Engineer: The target is pyridoxal phosphate homeostasis protein from Lentisphaerota.

Target sequence: MKPQLEGIKLRISQASEQSGRRPEDVKLVAVCKTFPPEAVLEAYNAGQRMFGENRVQEMFSKAGILPPDIEWHLIGHLQGNKAVNAVRTAKMIHAVDSEDLIARINRIALASGNKQEILLEINISGEESKFGLGNEAQIMKCAEAALKSTNVELRGLMTMAPYEAPEIELRKIFSGLRELRNKIETAYSARLPELSMGMSGDYEAAIAEGATIVRIGTAIFGKRTKNAN

Starting binder sequence: DELDENGLTAEERRLLLLFSNVRRVRRQGRLLLKDDPDMSAEDVEAWYEEQKDYAIKLRKFTEAQFEAATPRYEREFPGPDGGPFTAN

Folding the sequences together gives this model.
């Protein structure tokens, strides 16, 4: 575990420096979906503090038995009926894609006296079958709703690139997310510091285009079968 | 056996942390039953048993060691624990 984690951190540092950025400008979220709590604890003991989960119940479960200073990121689609336990557990929710979900998160966070960090998930490619906001008018409405919410903190944007896309397409997707973030900042006089983009196959290209959060799983934990309990 | 400032061995500290964690898992089970529409009481019971097994293993104990230590822990460190998970 530790050599894989250190190797990934080294490559992140190298990609950052090649792009004129500091290594600390890029946060690593170790994606632990499908891996048992023992694997997460091993990475934690190697120094990792930010972990990602796709499903609320798995995140909630792992958070309950693992060290409390882990920062949990919910990176998968969030159904509104699961939002109570998501807000209770997640440091950041990445896949927010509707005004209704923003309002629900805000209500839950208000009830607990907390402020929930979120990212808006953006469908840059425009594929109608993909998750995320693909319409600029809807994007701006969601951004405005989040910025007006007293117990939600809009930190930035998230996107996912197509599996095995060519690098030129990847760079266009990632720069498009950055440009959209800048447009929202100008329109609302807001600061959106986070760009969550880049995974195991494309994080170096994402860093070159300004990623601040990369989400890496198999390169840290290895491949896993479904019988890992 | 070296004792800490509270009169506990290293193993006793690990057991105390284990029992504290299992109490937290029981409270989590009540939250799942209350707040997750996909979870029945039977689902939460199965979930709790799996989480308890993980908590025991992560602290390098066996189920037998945990069960043997439970009466002493409950006597020496009384506190609220979760009752059974029931459909209301």
């Amino acid at each position: 575990m530790k050599p894989q984690l250190e190797g990934i951190k080294l490559r992140i540092s190298q990609a950052s420096e090649q792009s004129g950025r500091r290594p600390e400008d890029v946060k690593l979220v170790a994606v632990c979906k499908t891996f048992p709590p023992e694997a997460v604890l091993e990475a934690y003991n190697a120094g990792q503090r930010m972990f990602g989960e796709n499903r609320v119940q798995e995140m909630f479960s792992k958070a309950g038995i693992l060290p409390p200073d882990i920062e949990w990121h919910l990176i998968g689609h969030l159904q509104g009926n699961k939002a109570v336990n998501a807000v209770r557990t997640a440091k950041m929710i990445h896949a927010v894609d509707s005004e209704d979900l923003i309002a629900r998160i805000n209500r839950i966070a208000l009830a607990s006296g907390n402020k929930q960090e979120i990212l808006l998930e953006i469908n840059i490619s425009g594929e109608e079958s993909k998750f995320g906001l693909g319409n600029e008018a809807q994007i701006m409405k969601c951004a405005e709703a989040a910025l007006k919410s007293t117990n939600v903190e809009l930190r930035g944007l998230m996107t996912m690139a197509p599996y095995e896309a060519p690098e030129i397409e990847l760079r266009k997707i990632f720069s498009g997310l950055r440009e959209l973030r800048n447009k929202i900042e100008t329109a609302y006089s807001a600061r959106l510091p986070e760009l969550s983009m880049g995974m195991s196959g494309d994080y170096e290209a994402a860093i070159a285009e300004g990623a601040t959060i990369v989400r890496i799983g198999t390169a840290i934990f290895g491949k896993r079968t479904k019988n890992a309990n | 056996d070296e004792l800490d400032e509270n009169g506990l061995t290293a193993e006793e500290r690990r057991l105390l942390l284990l029992f504290s964690n299992v109490r937290r898992v029981r409270r989590q089970g009540r939250l799942l039953l209350k707040d997750d529409p996909d979870m029945s009481a039977e689902d939460v019971e199965a979930w709790y048993e799996e989480q308890k097994d993980y908590a025991i293993k992560l602290r390098k104990f066996t189920e037998a060691q945990f069960e043997a230590a439970t009466p002493r822990y409950e006597r020496e460190f009384p506190g609220p624990d979760g009752g059974p998970f029931t459909a209301n």

Analyst: All structures and binding effects here are computed predictions, not measurements.

Engineer: Does W47F weaken the binder's interaction with the target?

Analyst: Yes, it is predicted to weaken it greatly. W47, in the binder's second helix, lies against target S61 and hydrogen-bonds to it. Phenylalanine is smaller and lacks the ring NH, which may matter in this setting. No reliable complex emerges, so the starting design stays as the template, the best so far.

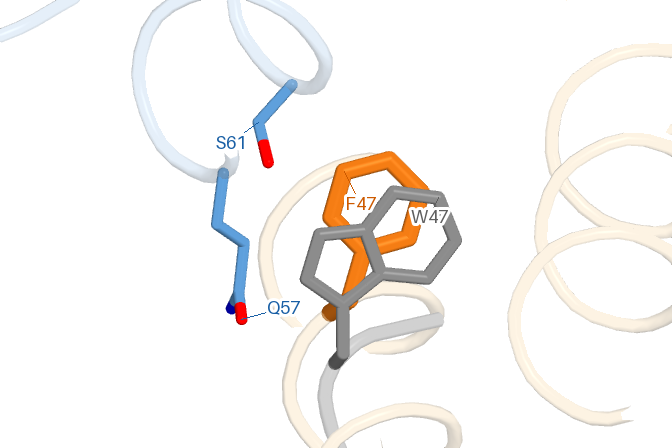
W47F overlaid on the template's pose near target Q57 and S61, with the old side chain gray, the new one orange and target residues blue. These views use one predicted model apiece and draw its polar contacts as dashes; the discussion ignores those that don't recur across predictions.

Engineer: How would you characterise the impact of L31Y with D38N on the bound state?

Analyst: The modelled bound state is strongly destabilised, with no dependable pose. In the first helix, L31 touches target F60 and R88, while loop residue D38 forms a salt bridge with target K82. Tyrosine adds bulk and a hydroxyl, and asparagine removes the charge. Either could be responsible, and neither is kept.

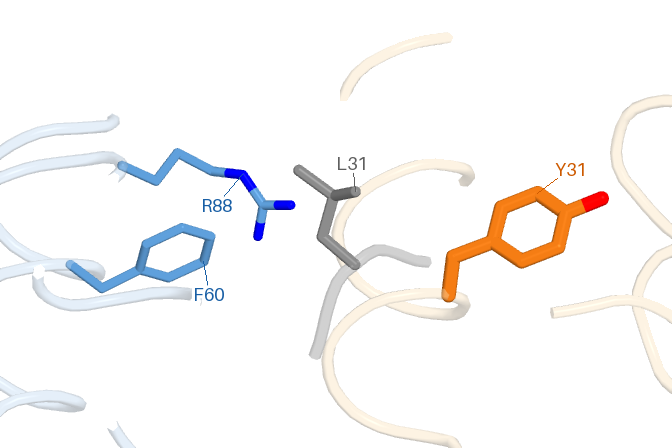
L31Y overlaid on the template's pose near target F60 and R88.

Engineer: How would you describe the impact of R24K, D35Y and Q51E on binding?

Analyst: Very negative, most likely. Binder R24 and Q51 hydrogen-bond to the target backbone at G64 and S61, and D35 pairs with target R88. Lysine has less reach, glutamate cannot donate a hydrogen bond, and tyrosine is uncharged. Without a credible pose I cannot separate these effects. The template stands.

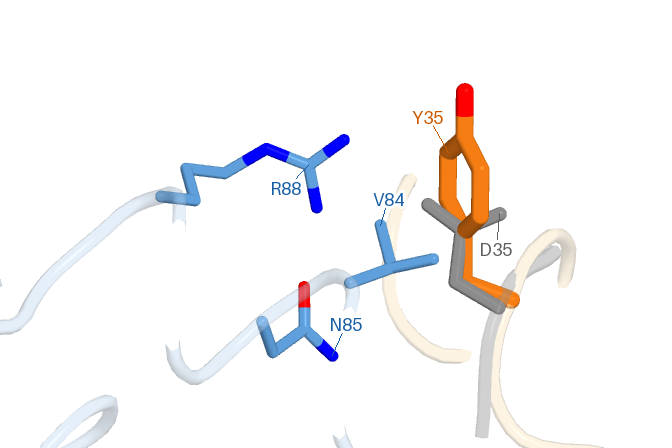
D35Y overlaid on the template's pose near target V84, N85 and R88.

Engineer: Do D35E, M39L and E50S together weaken the interaction?

Analyst: Yes, severely in the prediction, and all are dropped. Glutamate keeps the charge that pairs with target R88 but carries it farther out. Binder M39 only grazes target Q57, and E50 has no consistent partner. These contacts don't explain why the docking becomes so uncertain.

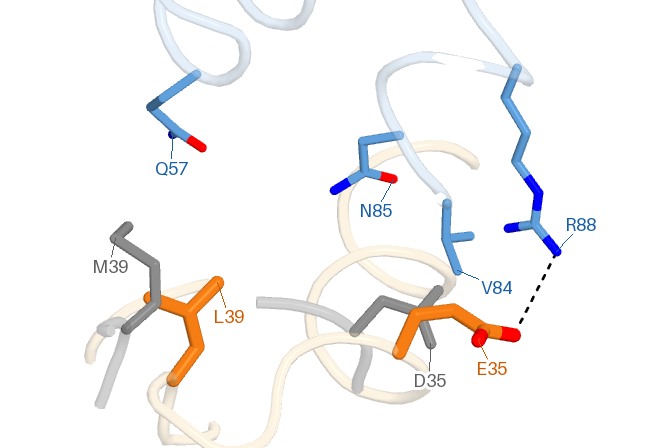
D35E and M39L with target Q57, V84, N85 and R88.

Engineer: What does L31F do to the bound state?

Analyst: It is predicted to stabilise it. Phenylalanine meets the same target residues as leucine, F60 and R88. Its broad, flat ring plausibly fits better against an aromatic neighbour and an arginine side chain. This variant becomes the template.

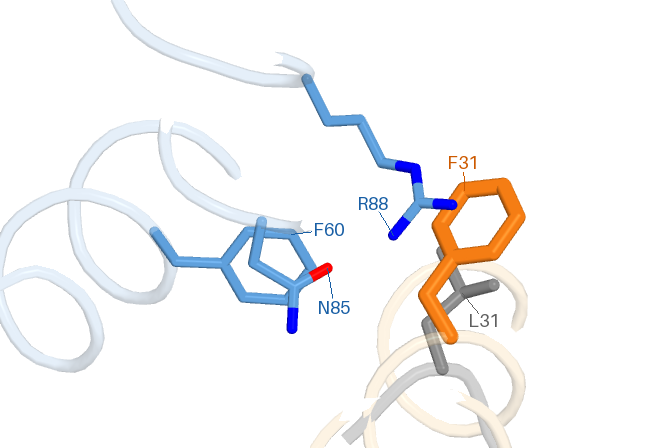
L31F with target F60, N85 and R88.

Engineer: How would you describe the impact of Q28E and Y54M on binding?

Analyst: Strongly negative, most likely, and no convincing pose remains. Binder Q28 rests on target F60 and hydrogen-bonds to its backbone, while Y54 covers target P37, E38 and I65. The pair removes an amide donor and a broad ring, and either loss could matter. We keep the template.

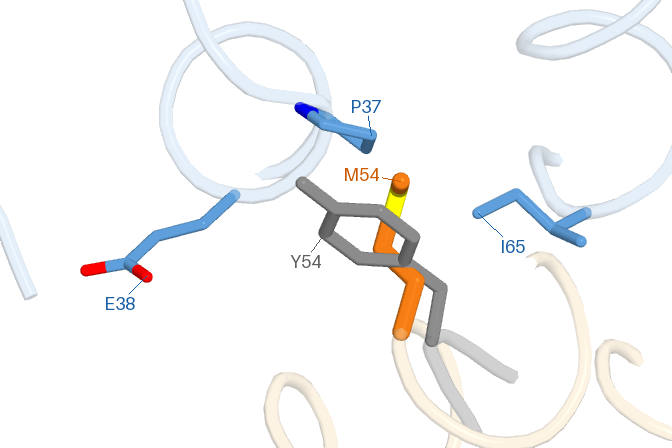
Y54M with target P37, E38 and I65.

Engineer: Does L58K weaken the interaction?

Analyst: Yes, the predicted loss is large, leaving the binder without a reliable placement. L58, in the second helix, nestles against target P37, E38 and I65. Although E38 is acidic, the patch is largely nonpolar and probably suits leucine better than a partly buried charge. Leucine stays.

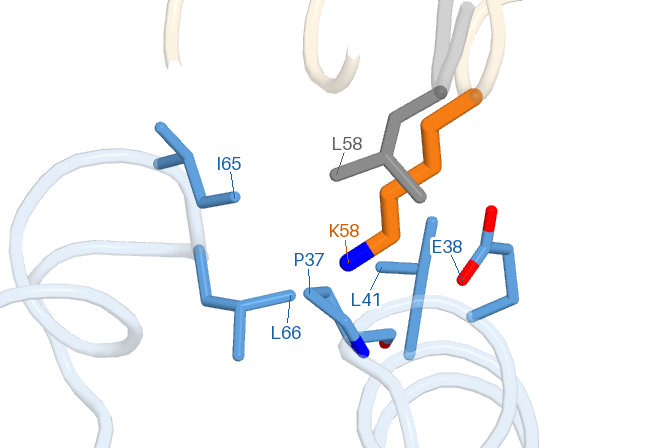
L58K overlaid on the template's pose near target P37, E38, L41, I65 and L66.

Engineer: How would you characterise the impact of N21L, W47F and R59W on the bound state?

Analyst: The modelled bound state is stabilised. Binder position 21 trades a hydrogen bond to the backbone of target G64 for packing on I65. Where R59 only brushed I65, tryptophan hydrogen-bonds to its backbone and lies against target L41 and P67. F47 gives up its hydrogen bond to target S61 but contacts both F60 and S61, and binder Q51 gains a bond to S61. Binder F31 and P37 lose touch with target F60 and N81, respectively.

Engineer: How does that square with W47F on its own?

Analyst: Its effect evidently depends on context. The added nonpolar packing may compensate, but no single change can take the credit. All three enter the template.

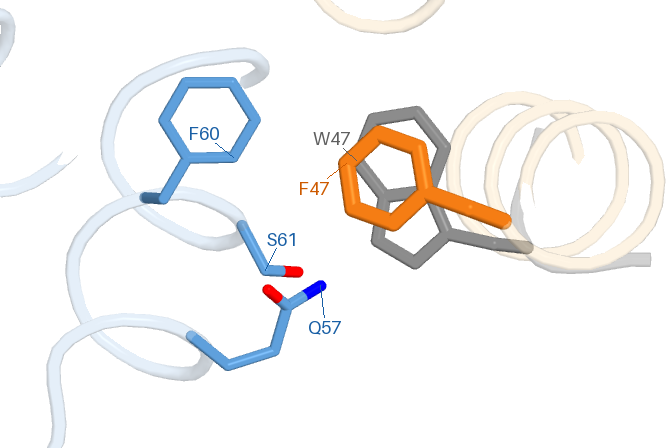
W47F with target Q57, F60 and S61.

Engineer: What is the impact of Q28E with K57G on binding?

Analyst: Negative, most likely. E28 still touches target F60 and gains a salt bridge with R88, but loses the backbone hydrogen bond. Binder D35 loses its own bridge to R88, and R24 its bonds to the target backbone at G64 and L66. Glycine removes binder K57's bridge to target E38 and may loosen the helix. The new contacts apparently cannot offset all this, so the template stays.

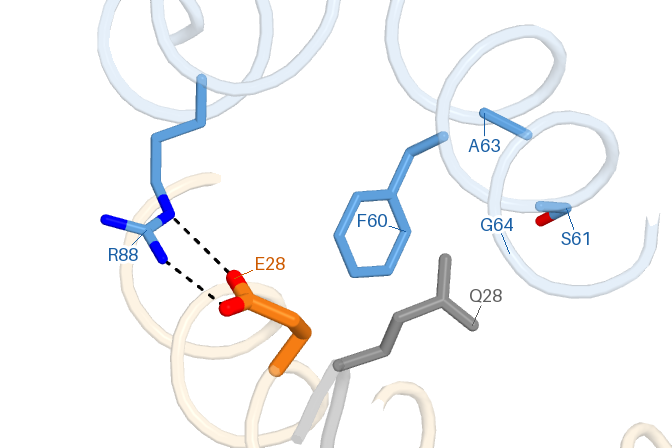
Q28E with target F60, S61, A63, G64 and R88.

Engineer: Do F47L and L58P weaken the interaction?

Analyst: Yes, sharply, according to the prediction, which finds no trustworthy pose. F47L removes the ring lying against target F60 and S61. Binder L58 now contacts target P37, E38, L41 and I65, and proline would both shrink that contact and probably distort the helix. Neither change is kept.

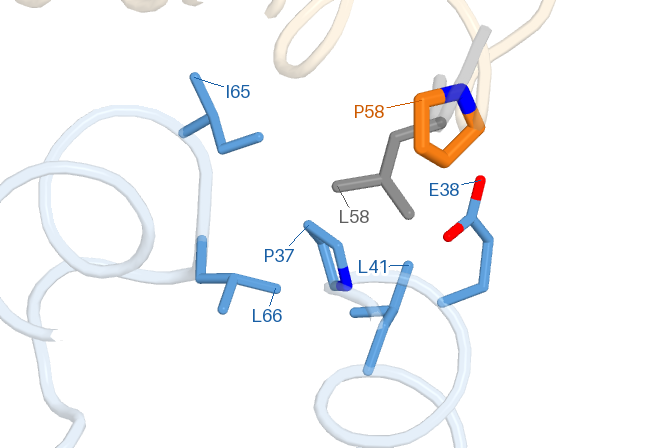
L58P overlaid on the template's pose near target P37, E38, L41, I65 and L66.

Engineer: How would you characterise the impact of D35Y and E50R on the bound state?

Analyst: It is predicted to be stabilised. At the end of the first helix, Y35 keeps the contact with target V84 and gives up the salt bridge to R88. Binder F31 regains target F60 and adds V84, while R50 only skims target S61. Better packing may outweigh both the lost bridge and binder R27's new proximity to the like-charged R88. D35Y fared poorly with other companions, so the credit belongs to this pair, which joins the template.

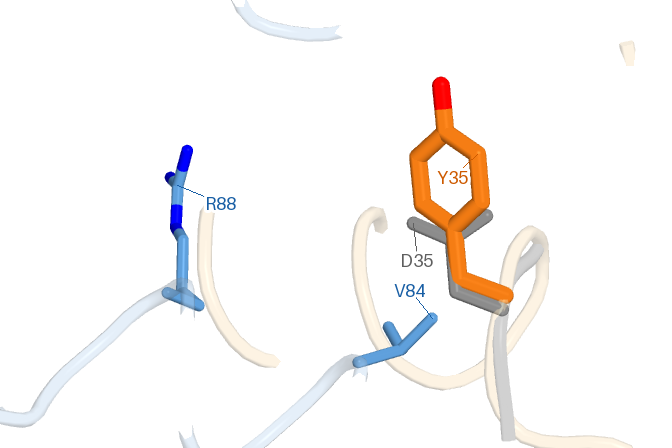
D35Y with target V84 and R88.

Engineer: How would you describe the impact of A55Y on binding?

Analyst: Very negative, most likely. Binder A55 makes only glancing contact with target I65, and with tyrosine no believable complex forms. I infer that there is little room for a large side chain where the second helix approaches the target. Alanine stays.

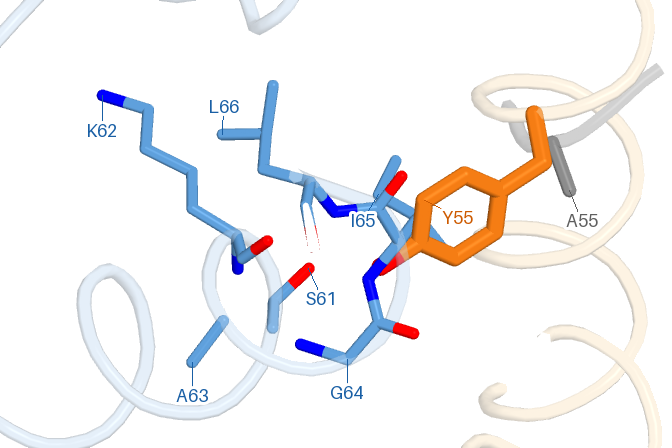
A55Y overlaid on the template's pose near target S61 through L66.

Engineer: Does F47L with L58I weaken the interaction?

Analyst: Yes, predicted binding is far weaker. L47 loses steady contact with target F60 and S61. I58 retains target P37, E38 and I65 but misses L41 and L66, perhaps because it branches closer to the backbone. Binder R24 also loses its hydrogen bonds to the target backbone, and although a few contacts appear elsewhere, the template stands.

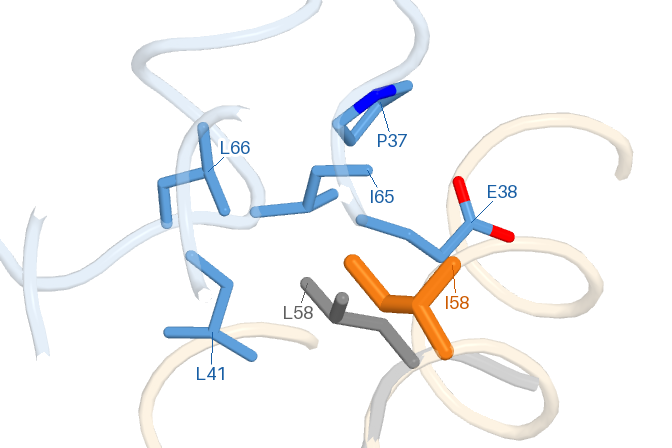
L58I with target P37, E38, L41, I65 and L66.

Engineer: What do D36Q, D38Q and L58K do to the bound state?

Analyst: They greatly destabilise it in the prediction, leaving the pose unresolved. Both loop aspartates form salt bridges with target K82, and D36 also hydrogen-bonds to target N85. Glutamine cannot supply their charge. However, L58K was damaging alone, so the cost of the loop changes is unclear. All are discarded.

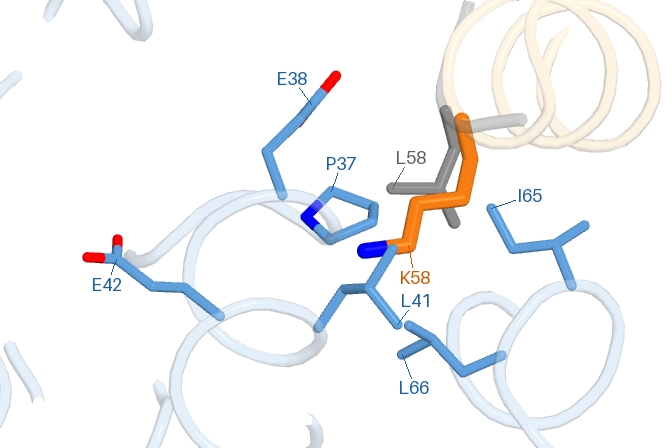
L58K overlaid on the template's pose near target P37, E38, L41, E42, I65 and L66.

Engineer: How would you describe the impact of Y35R and A55K on binding?

Analyst: Strongly negative, most likely, with no credible docking. Arginine replaces the ring on target V84 with a positive charge near target R88. Lysine puts a long side chain beside target I65, where tyrosine also fared badly. Repulsion or crowding could explain it, and neither change is kept.

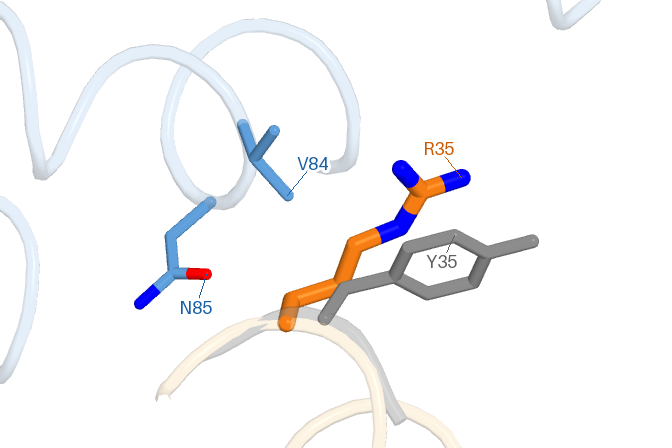
Y35R overlaid on the template's pose near target V84 and N85.

Engineer: Which design comes out best overall?

Analyst: The template carrying N21L, L31F, D35Y, W47F, E50R and R59W. Its interface is modelled with confidence, and its predicted binding is far better than the starting design's.

Final binder sequence: DELDENGLTAEERRLLLLFSLVRRVRRQGRFLLKYDPDMSAEDVEAFYERQKDYAIKLWKFTEAQFEAATPRYEREFPGPDGGPFTAN

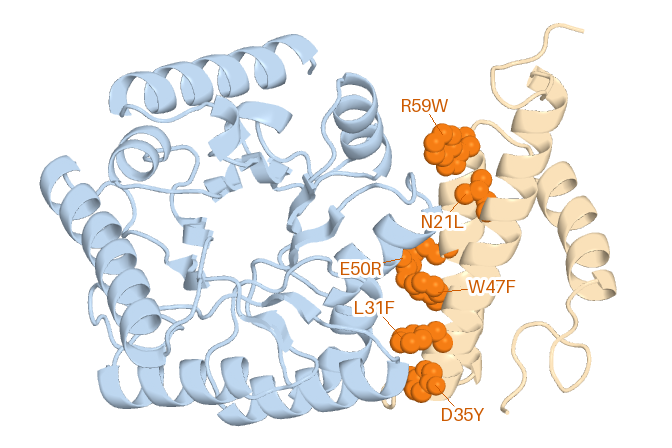
The final complex, with the target pale blue, the binder pale orange and side chains that differ from the start as orange spheres.

Engineer: What does this target want from a binder?

Analyst: The predictions favor nonpolar packing on two patches. Around target F60, S61 and V84, that means aromatic rings at binder positions 31, 35 and 47, alongside L32. Around target P37, L41, I65 and P67, it means binder L21, Y54, L58 and W59. Among the improvements, only L31F is shown to help by itself.

The favored designs also keep hydrogen-bond donors at binder R24, Q28 and Q51 for the target backbone, and acidic D36 and D38 facing target K82, though none of these was changed alone. The predictions argue against lysine at binder position 58 and bulk at 55. With less certainty, since other changes came along, they disfavor proline or isoleucine at 58, leucine at 47, glutamate at 28 and arginine at 35.